User: I have a designed 74-residue minibinder and its target, a Wzt carbohydrate-binding domain-containing protein from Pseudomonadota.
Target sequence: MLRIGSPIQVFKFNPDAASFGKGGAHLTDVEFFDEHGAPLAWVVGGEQVTLRVSVYAEMSLSSPIIGFQIRDKLGQTLFGDNTFLSYCDNPVYCDSGSTISADFTFLMPMLPGGDYSVSAAVAEGTQENHVQLHWMHEALVFKSEASSVSTGLIGIPMLDIALNARSAHADEQTPQ
Starting binder: MEKKELSKLENVTYEEVKRAFNKYDLPYDLLMESFNMFGGITRIEYEAGGKKYEIKLSRTADPDKISVEIKEIL
How does the binder sit on the target before anything is changed?

Reply: Its second helix and second strand do the work. Along the helix, M37 and F38 reach the target's strands: M37 lies against G67, F68, Q69, A120, A121 and W135, and F38 against I65, I66, G67, N82, A121, A123, H130 and Q132. Nearby, the binder's L31 and S34 meet the target's F20. The binder's strand, residues 41 to 46, pairs backbone to backbone with the target at Q127, H130, Q132 and G21. All of this is modelled: the structures and the effects of the mutations come from computation on the interface, not from experiment.

User: Start with E45D. E45 is in the binder's second strand, paired through its backbone with the target's G21 and resting on K22. Is E45D a gain-of-affinity substitution?

Reply: No, predicted affinity is unchanged, so the starting design stays the running best. D45 keeps both the G21 pairing and the K22 contact. The likely reason is that the acidic charge beside the target's lysine is preserved.

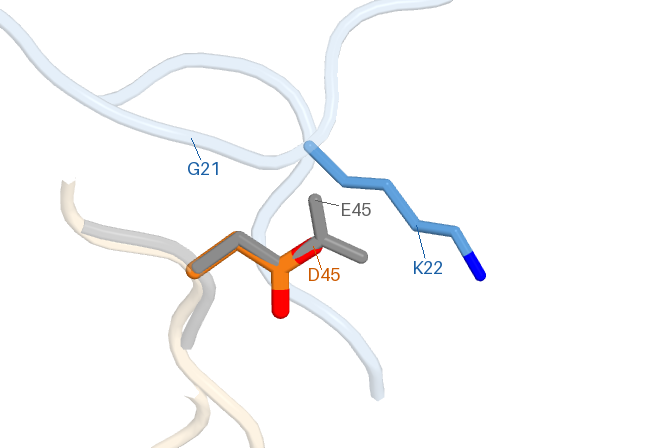
E45D, with the old side chain in gray, the new one in orange and the target's G21 and K22 in blue. Each close-up shows one of several predicted models, with close polar atoms joined by dashes; the description keeps to bonds found in a majority of the models.

User: Next is S34K. S34, on the helix, touches the target's F20 and W135 and hydrogen-bonds to Q132 through both backbone and side chain. With respect to the target, does the S34K variant bind more tightly than the running best?

Reply: No; binding is predicted to be far weaker, and the mutation is dropped. The model can no longer place the binder reliably, so there are no new contacts to read. Probably a long, charged side chain is hard to fit against two aromatic rings.

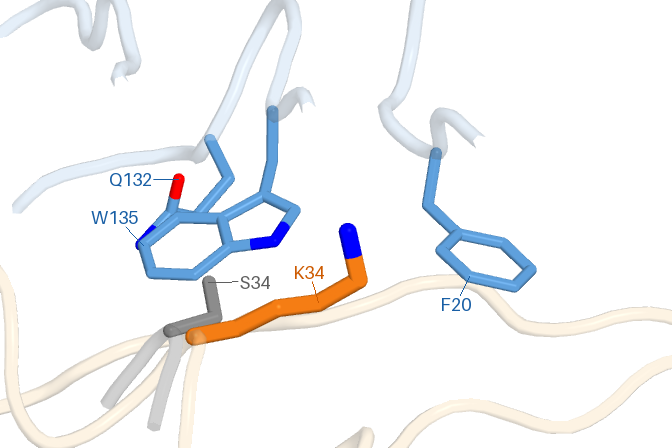
S34K, drawn with the target's F20, Q132 and W135.

User: Now a pair, F38Y with T42D. F38 fills the broad patch from I65 to Q132 on the target; T42, on the strand, hydrogen-bonds to the target's H130 and touches Q132. Pick the right word for the double variant's binding: stronger or weaker?

Reply: Weaker, by prediction, so neither mutation is kept. Y38 gains side-chain hydrogen bonds to the target's Q132 and the backbone of A121, but loses contact with I66 and G67. D42 keeps its bond to H130 and loses Q132. Tyrosine's added polarity may suit this largely greasy patch poorly, though the pair can't be separated.

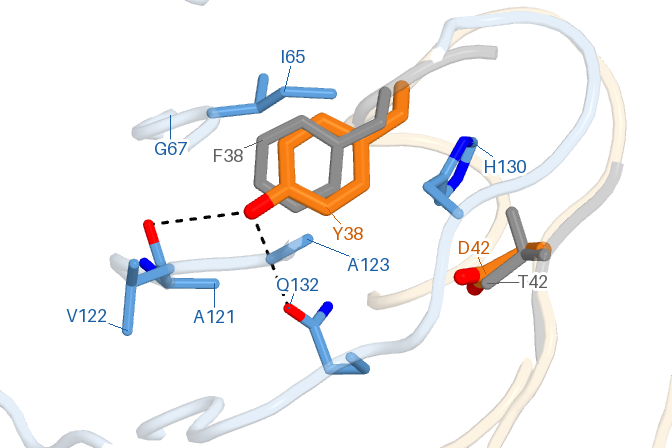
F38Y and T42D, drawn with the target's I65, G67, A121, V122, A123, H130 and Q132.

User: Back to position 34, still serine in the running best, between the target's F20, W135 and Q132. Is S34L a gain-of-affinity substitution?

Reply: No, it is predicted to reduce affinity, and serine stays. L34 touches the same three target residues but makes no hydrogen bond to Q132. Elsewhere, the binder's M37 loses W135, and its F38 loses G67 and N82. Leucine's bulk probably disturbs its neighbours.

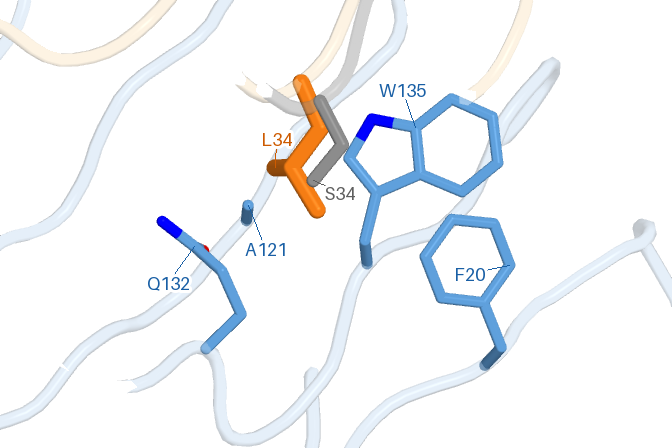
S34L, drawn with the target's F20, A121, Q132 and W135.

User: Then F38N, at the phenylalanine that covers so much of the target's strands. Does this variant bind the target more tightly than the running best?

Reply: No, binding is predicted to be essentially unchanged, and F38 stays. That is surprising, because N38 keeps only the target's H130 out of all those contacts. The contacts don't explain this result.

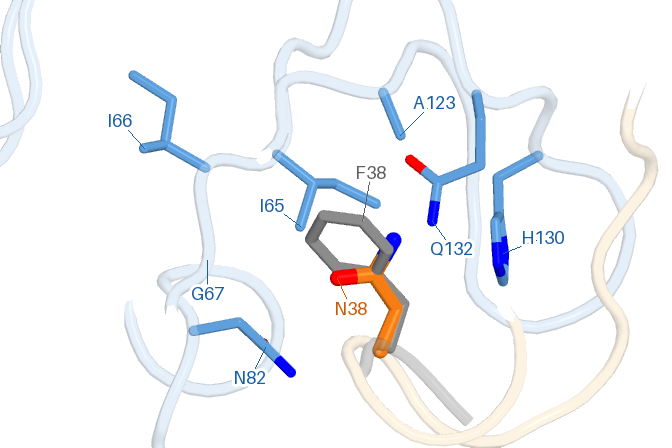
F38N, drawn with the target's I65, I66, G67, N82, A123, H130 and Q132.

User: Position 34 again, this time S34A, which takes away the side-chain hydroxyl that bonds to the target's Q132. Stronger or weaker?

Reply: Stronger, and by a large predicted margin; A34 joins the running best. It still touches the target's F20 and W135 and keeps its backbone hydrogen bond to Q132. The binder's T42 now hydrogen-bonds to Q132, and I44 touches it too. A small, nonpolar side chain probably suits the space beside the two aromatic rings.

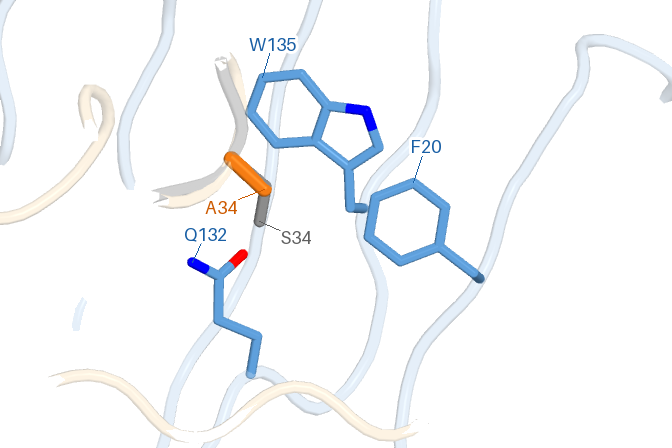
S34A, drawn with the target's F20, Q132 and W135.

User: With A34 in place, try F38I. F38 still has its full set of contacts, from the target's I65 to Q132. Is F38I a gain-of-affinity substitution?

Reply: No, it is predicted to reduce affinity, so F38 stays. I38 reaches only the target's I65, N82 and H130, and the binder's T42 loses its hydrogen bond to Q132. Isoleucine is greasy but smaller than phenylalanine and has no ring, so it likely fills the patch less well.

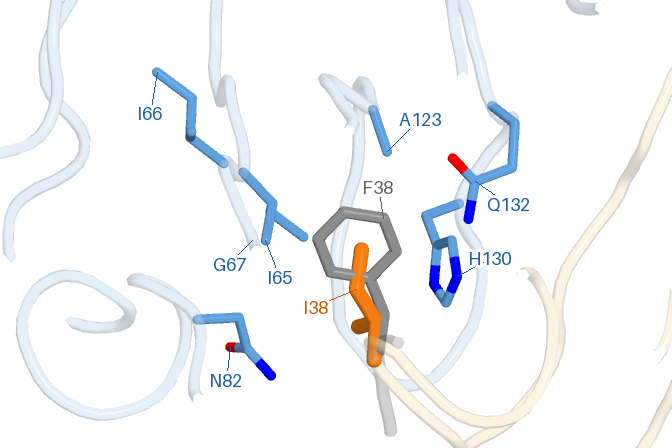
F38I, drawn with the target's I65, I66, G67, N82, A123, H130 and Q132.

User: Next, I41T. I41 opens the binder's second strand, its backbone bonded to the target's Q127 and H130 and its side chain against E128. Does the I41T variant bind more tightly than the running best?

Reply: Yes, it is predicted to bind more tightly, and T41 is carried forward. The backbone bonds remain, while the side chain's contact with E128 goes, as does the binder's R43 hydrogen bond to N129. A polar threonine may simply sit better than a greasy isoleucine beside a charged glutamate.

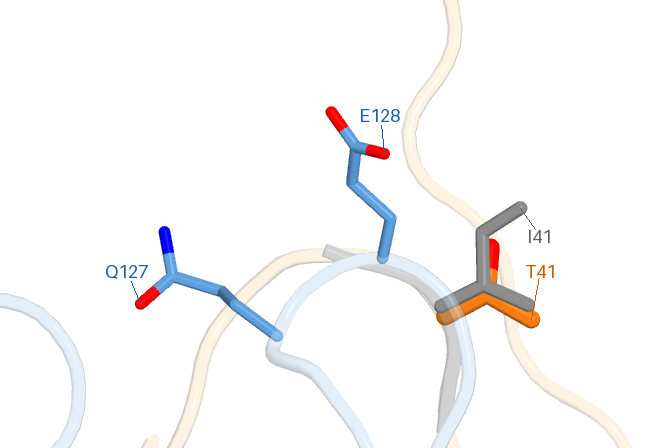
I41T, drawn with the target's Q127 and E128.

User: What about E5L? E5 is in the binder's first strand and has no steady contact with the target. Stronger or weaker?

Reply: Neither; the two are predicted to be about equal, and E5 stays. L5 doesn't meet the target either, which probably accounts for the lack of effect.

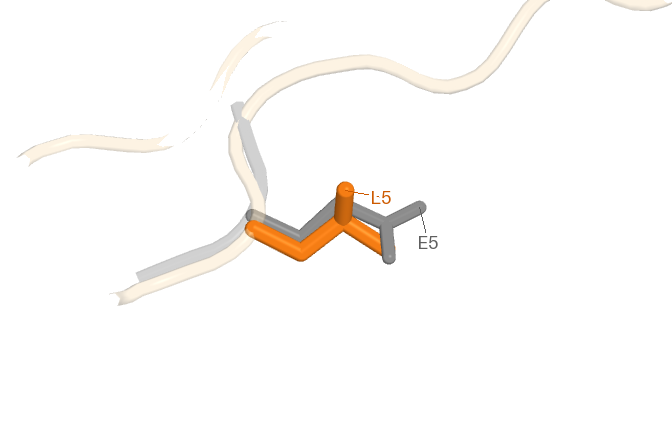
E5L, with no target residue close enough to be drawn.

User: Now F35Y with M37I, both on the helix. F35 is only marginally near the target's Q132. M37 lies against G67, F68, Q69, S119, A120, A121 and W135, with a backbone hydrogen bond to N82. Is the pair a gain of affinity?

Reply: Yes, affinity is predicted to improve, and both mutations enter the running best. Y35 is as marginal as before. I37 keeps the backbone bond and most contacts but gives up S119 and W135. Elsewhere, the binder's F38 gains a backbone hydrogen bond to Q127, and R43 regains its bond to N129. Those gains may help, but neither mutation can be credited alone.

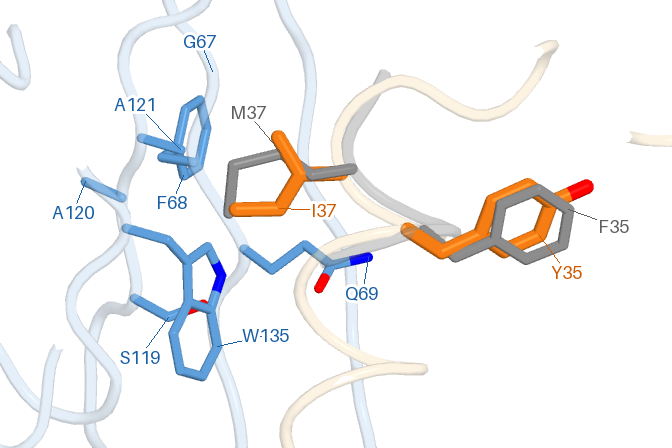
M37I and F35Y, drawn with the target's G67, F68, Q69, S119, A120, A121 and W135.

User: From there, I37T with F38G changes two neighbours that both lie against the target's strands. Does this double variant bind more tightly than the running best?

Reply: No; binding is predicted to be far weaker, and both are dropped. Neither T37 nor G38 keeps a steady contact with the target. The binder's E33 finds new hydrogen bonds to Q69, S119 and W135, but they don't make up for it. Losing two large greasy side chains at once is the likely cause; their shares can't be told apart.

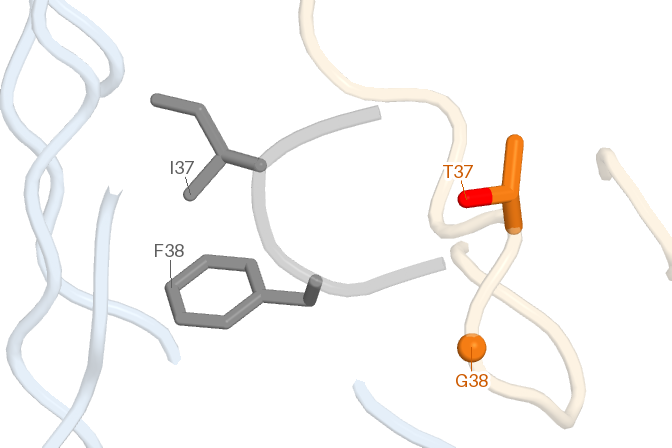
F38G and I37T, with the old binder laid onto the new pose and no target residue close enough to be drawn.

User: And M32I? M32 is on the same helix but has no steady target contact. Stronger or weaker?

Reply: Neither; binding is predicted to be about equal, so M32 stays. I32 has no steady contact either, and one greasy residue has replaced another away from the interface.

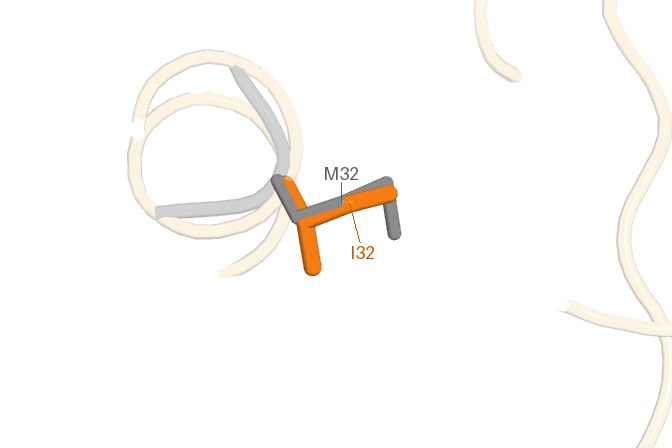
M32I, with no target residue close enough to be drawn.

User: Next, I37E with G39P. I37 lies against the target's G67, F68, Q69, A120 and A121; G39, in the loop before the strand, only just comes near Q127 and H130. Is this pair a gain of affinity?

Reply: No, it is predicted to reduce affinity, and neither is kept. Yet E37 makes new side-chain hydrogen bonds, to S119, W135 and the backbone of F68 and Q69, and P39 rests on Q127. The binder's F38 loses its backbone bond to Q127. A charge placed in a mostly greasy contact may cost more than those bonds return, though proline could share the blame.

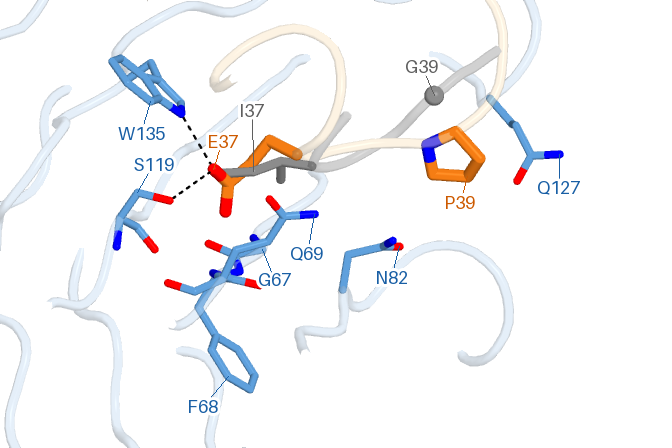
I37E and G39P, drawn with the target's G67, F68, Q69, N82, S119, Q127 and W135.

User: Now E33S with Y46D. E33 forms a salt bridge with the target's R71, hydrogen-bonds to H137 and touches W135; Y46, on the strand, rests on F20. Does this variant bind more tightly than the running best?

Reply: No; binding is predicted to be weaker, and both originals stay. S33 keeps only W135, while D46 still touches F20. The lost charge pairing with R71 is a plausible reason, but Y46D may contribute.

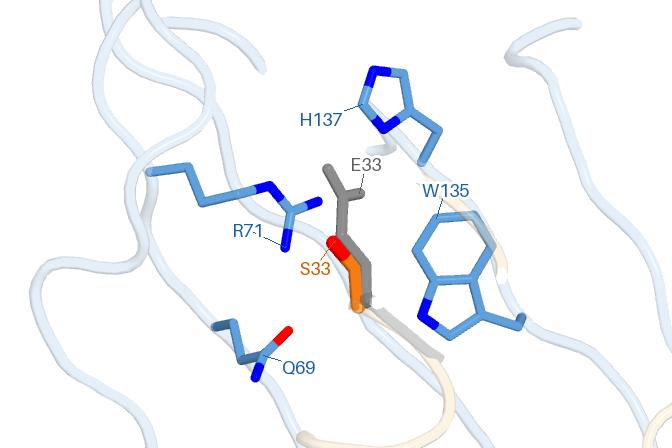
E33S, drawn with the target's Q69, R71, W135 and H137.

User: Take G39H alone, at that loop glycine near the target's Q127 and H130. Stronger or weaker?

Reply: Neither; it is predicted to be about equal, and G39 stays. H39 is just as marginal. The binder's F38 loses its backbone bond to Q127 here too, so that bond is probably not decisive.

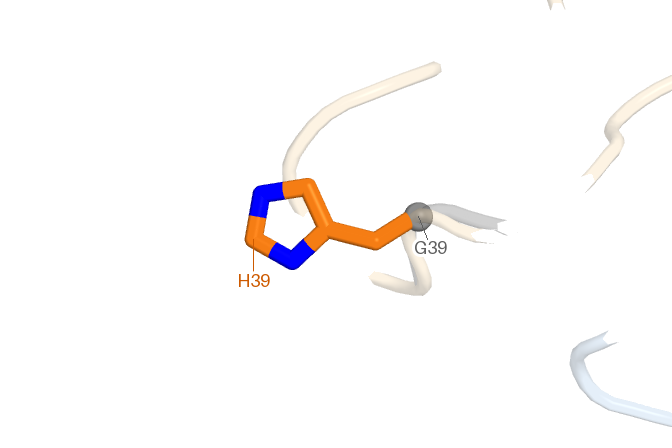
G39H, with no target residue close enough to be drawn.

User: Then G39T with T41Y. T41 now hydrogen-bonds through its side chain to the backbone of the target's E128, and its own backbone pairs with Q127 and H130. Is this a gain of affinity?

Reply: No, affinity is predicted to fall sharply, and both are dropped. Y41 touches E128, N129 and H130 but loses the paired backbone bonds, keeping a single one to H130. Tyrosine's bulk may disturb the strand pairing, though G39T could also play a part.

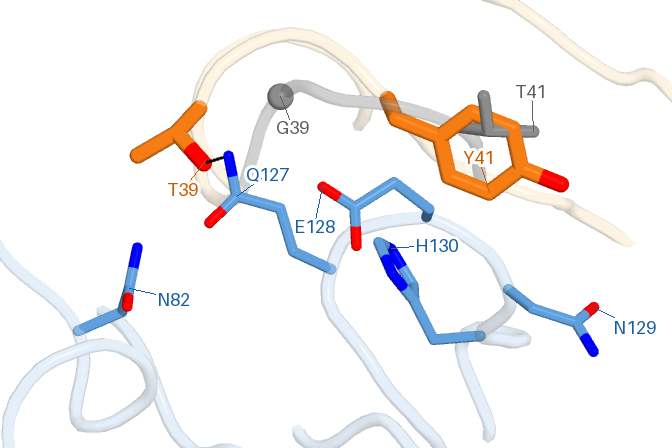
T41Y and G39T, drawn with the target's N82, Q127, E128, N129 and H130.

User: K18E reverses a charge on the binder's first helix, at a residue with no steady target contact. Does it bind more tightly than the running best?

Reply: No, binding is predicted to be essentially unchanged, and K18 stays. E18 has no steady contact either, so the reversed charge probably has little nearby to act on.

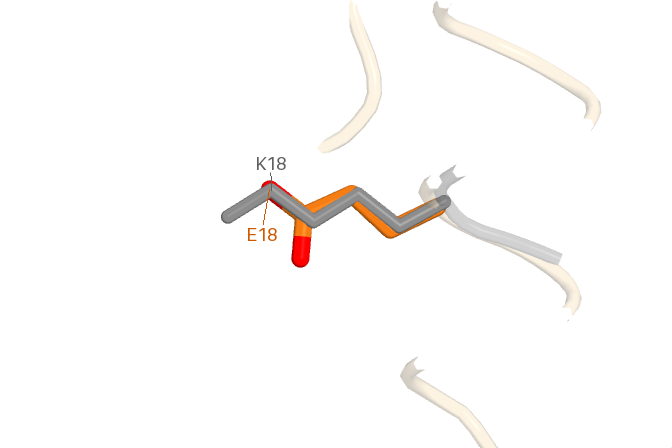
K18E, with no target residue close enough to be drawn.

User: And L31S with R59K? L31 rests on the target's F20, and R59, in a loop, forms a salt bridge with E128. Stronger or weaker?

Reply: Weaker, by prediction, so both originals stay. S31 hardly meets F20, and K59 makes no steady contact despite keeping the positive charge. The binder's I44 also loses Q132. Less greasy surface against F20 and a lost salt bridge are both plausible causes, and the pair doesn't separate them.

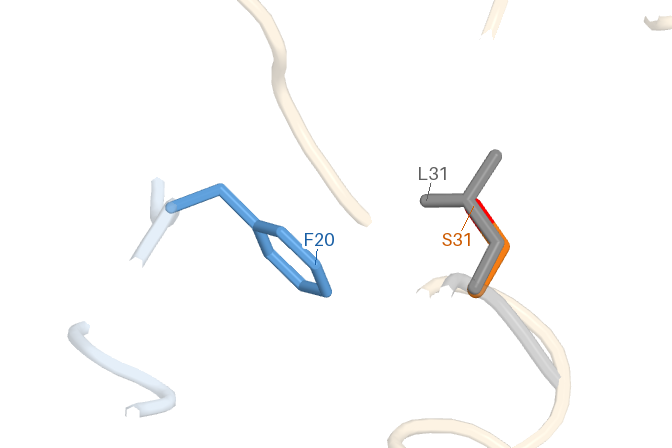
L31S, drawn with the target's F20.

User: Which design does that leave as the overall best?

Reply: The one carrying S34A, F35Y, M37I and I41T, predicted to bind far more strongly than the start.
Final binder: MEKKELSKLENVTYEEVKRAFNKYDLPYDLLMEAYNIFGGTTRIEYEAGGKKYEIKLSRTADPDKISVEIKEIL

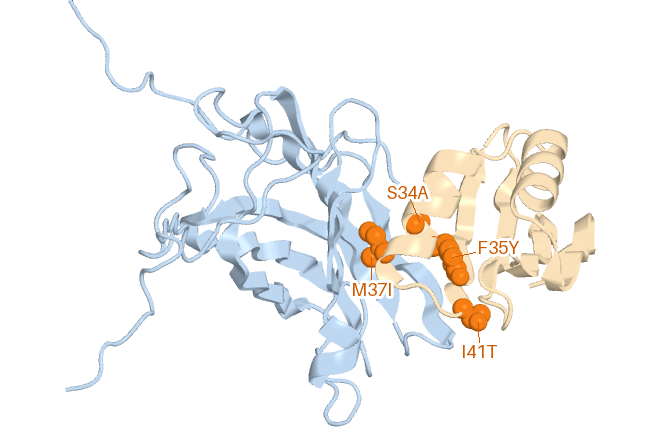
The whole final complex, with the target in pale blue, the binder in pale orange and the side chains that differ from the start as orange spheres.

User: So what does this target want from a binder?

Reply: The predictions favor a greasy helix face beside a well-paired strand. At 34, they favor something small: alanine beats serine, while leucine and lysine do worse. At 37, a greasy side chain looks best, with isoleucine doing well alongside F35Y, and threonine and glutamate failing in pairs. At 38, phenylalanine is the safest choice, since isoleucine alone does worse, but the neutral asparagine result leaves its importance uncertain.

At 41, threonine is favored over isoleucine, and bulky tyrosine is best avoided, with the caveat that it was tried only with G39T. At 45, either acid suits the target's K22. Keeping E33 near R71, L31 on F20 and R59 near E128 is sensible, although each was tested only in a pair. Avoid burying charge against the target's F20 and W135, and don't count new hydrogen bonds as proof of a gain: E37 makes several and is still predicted to be worse. Positions 5, 18 and 32, away from the target, offer little to gain from the changes tried.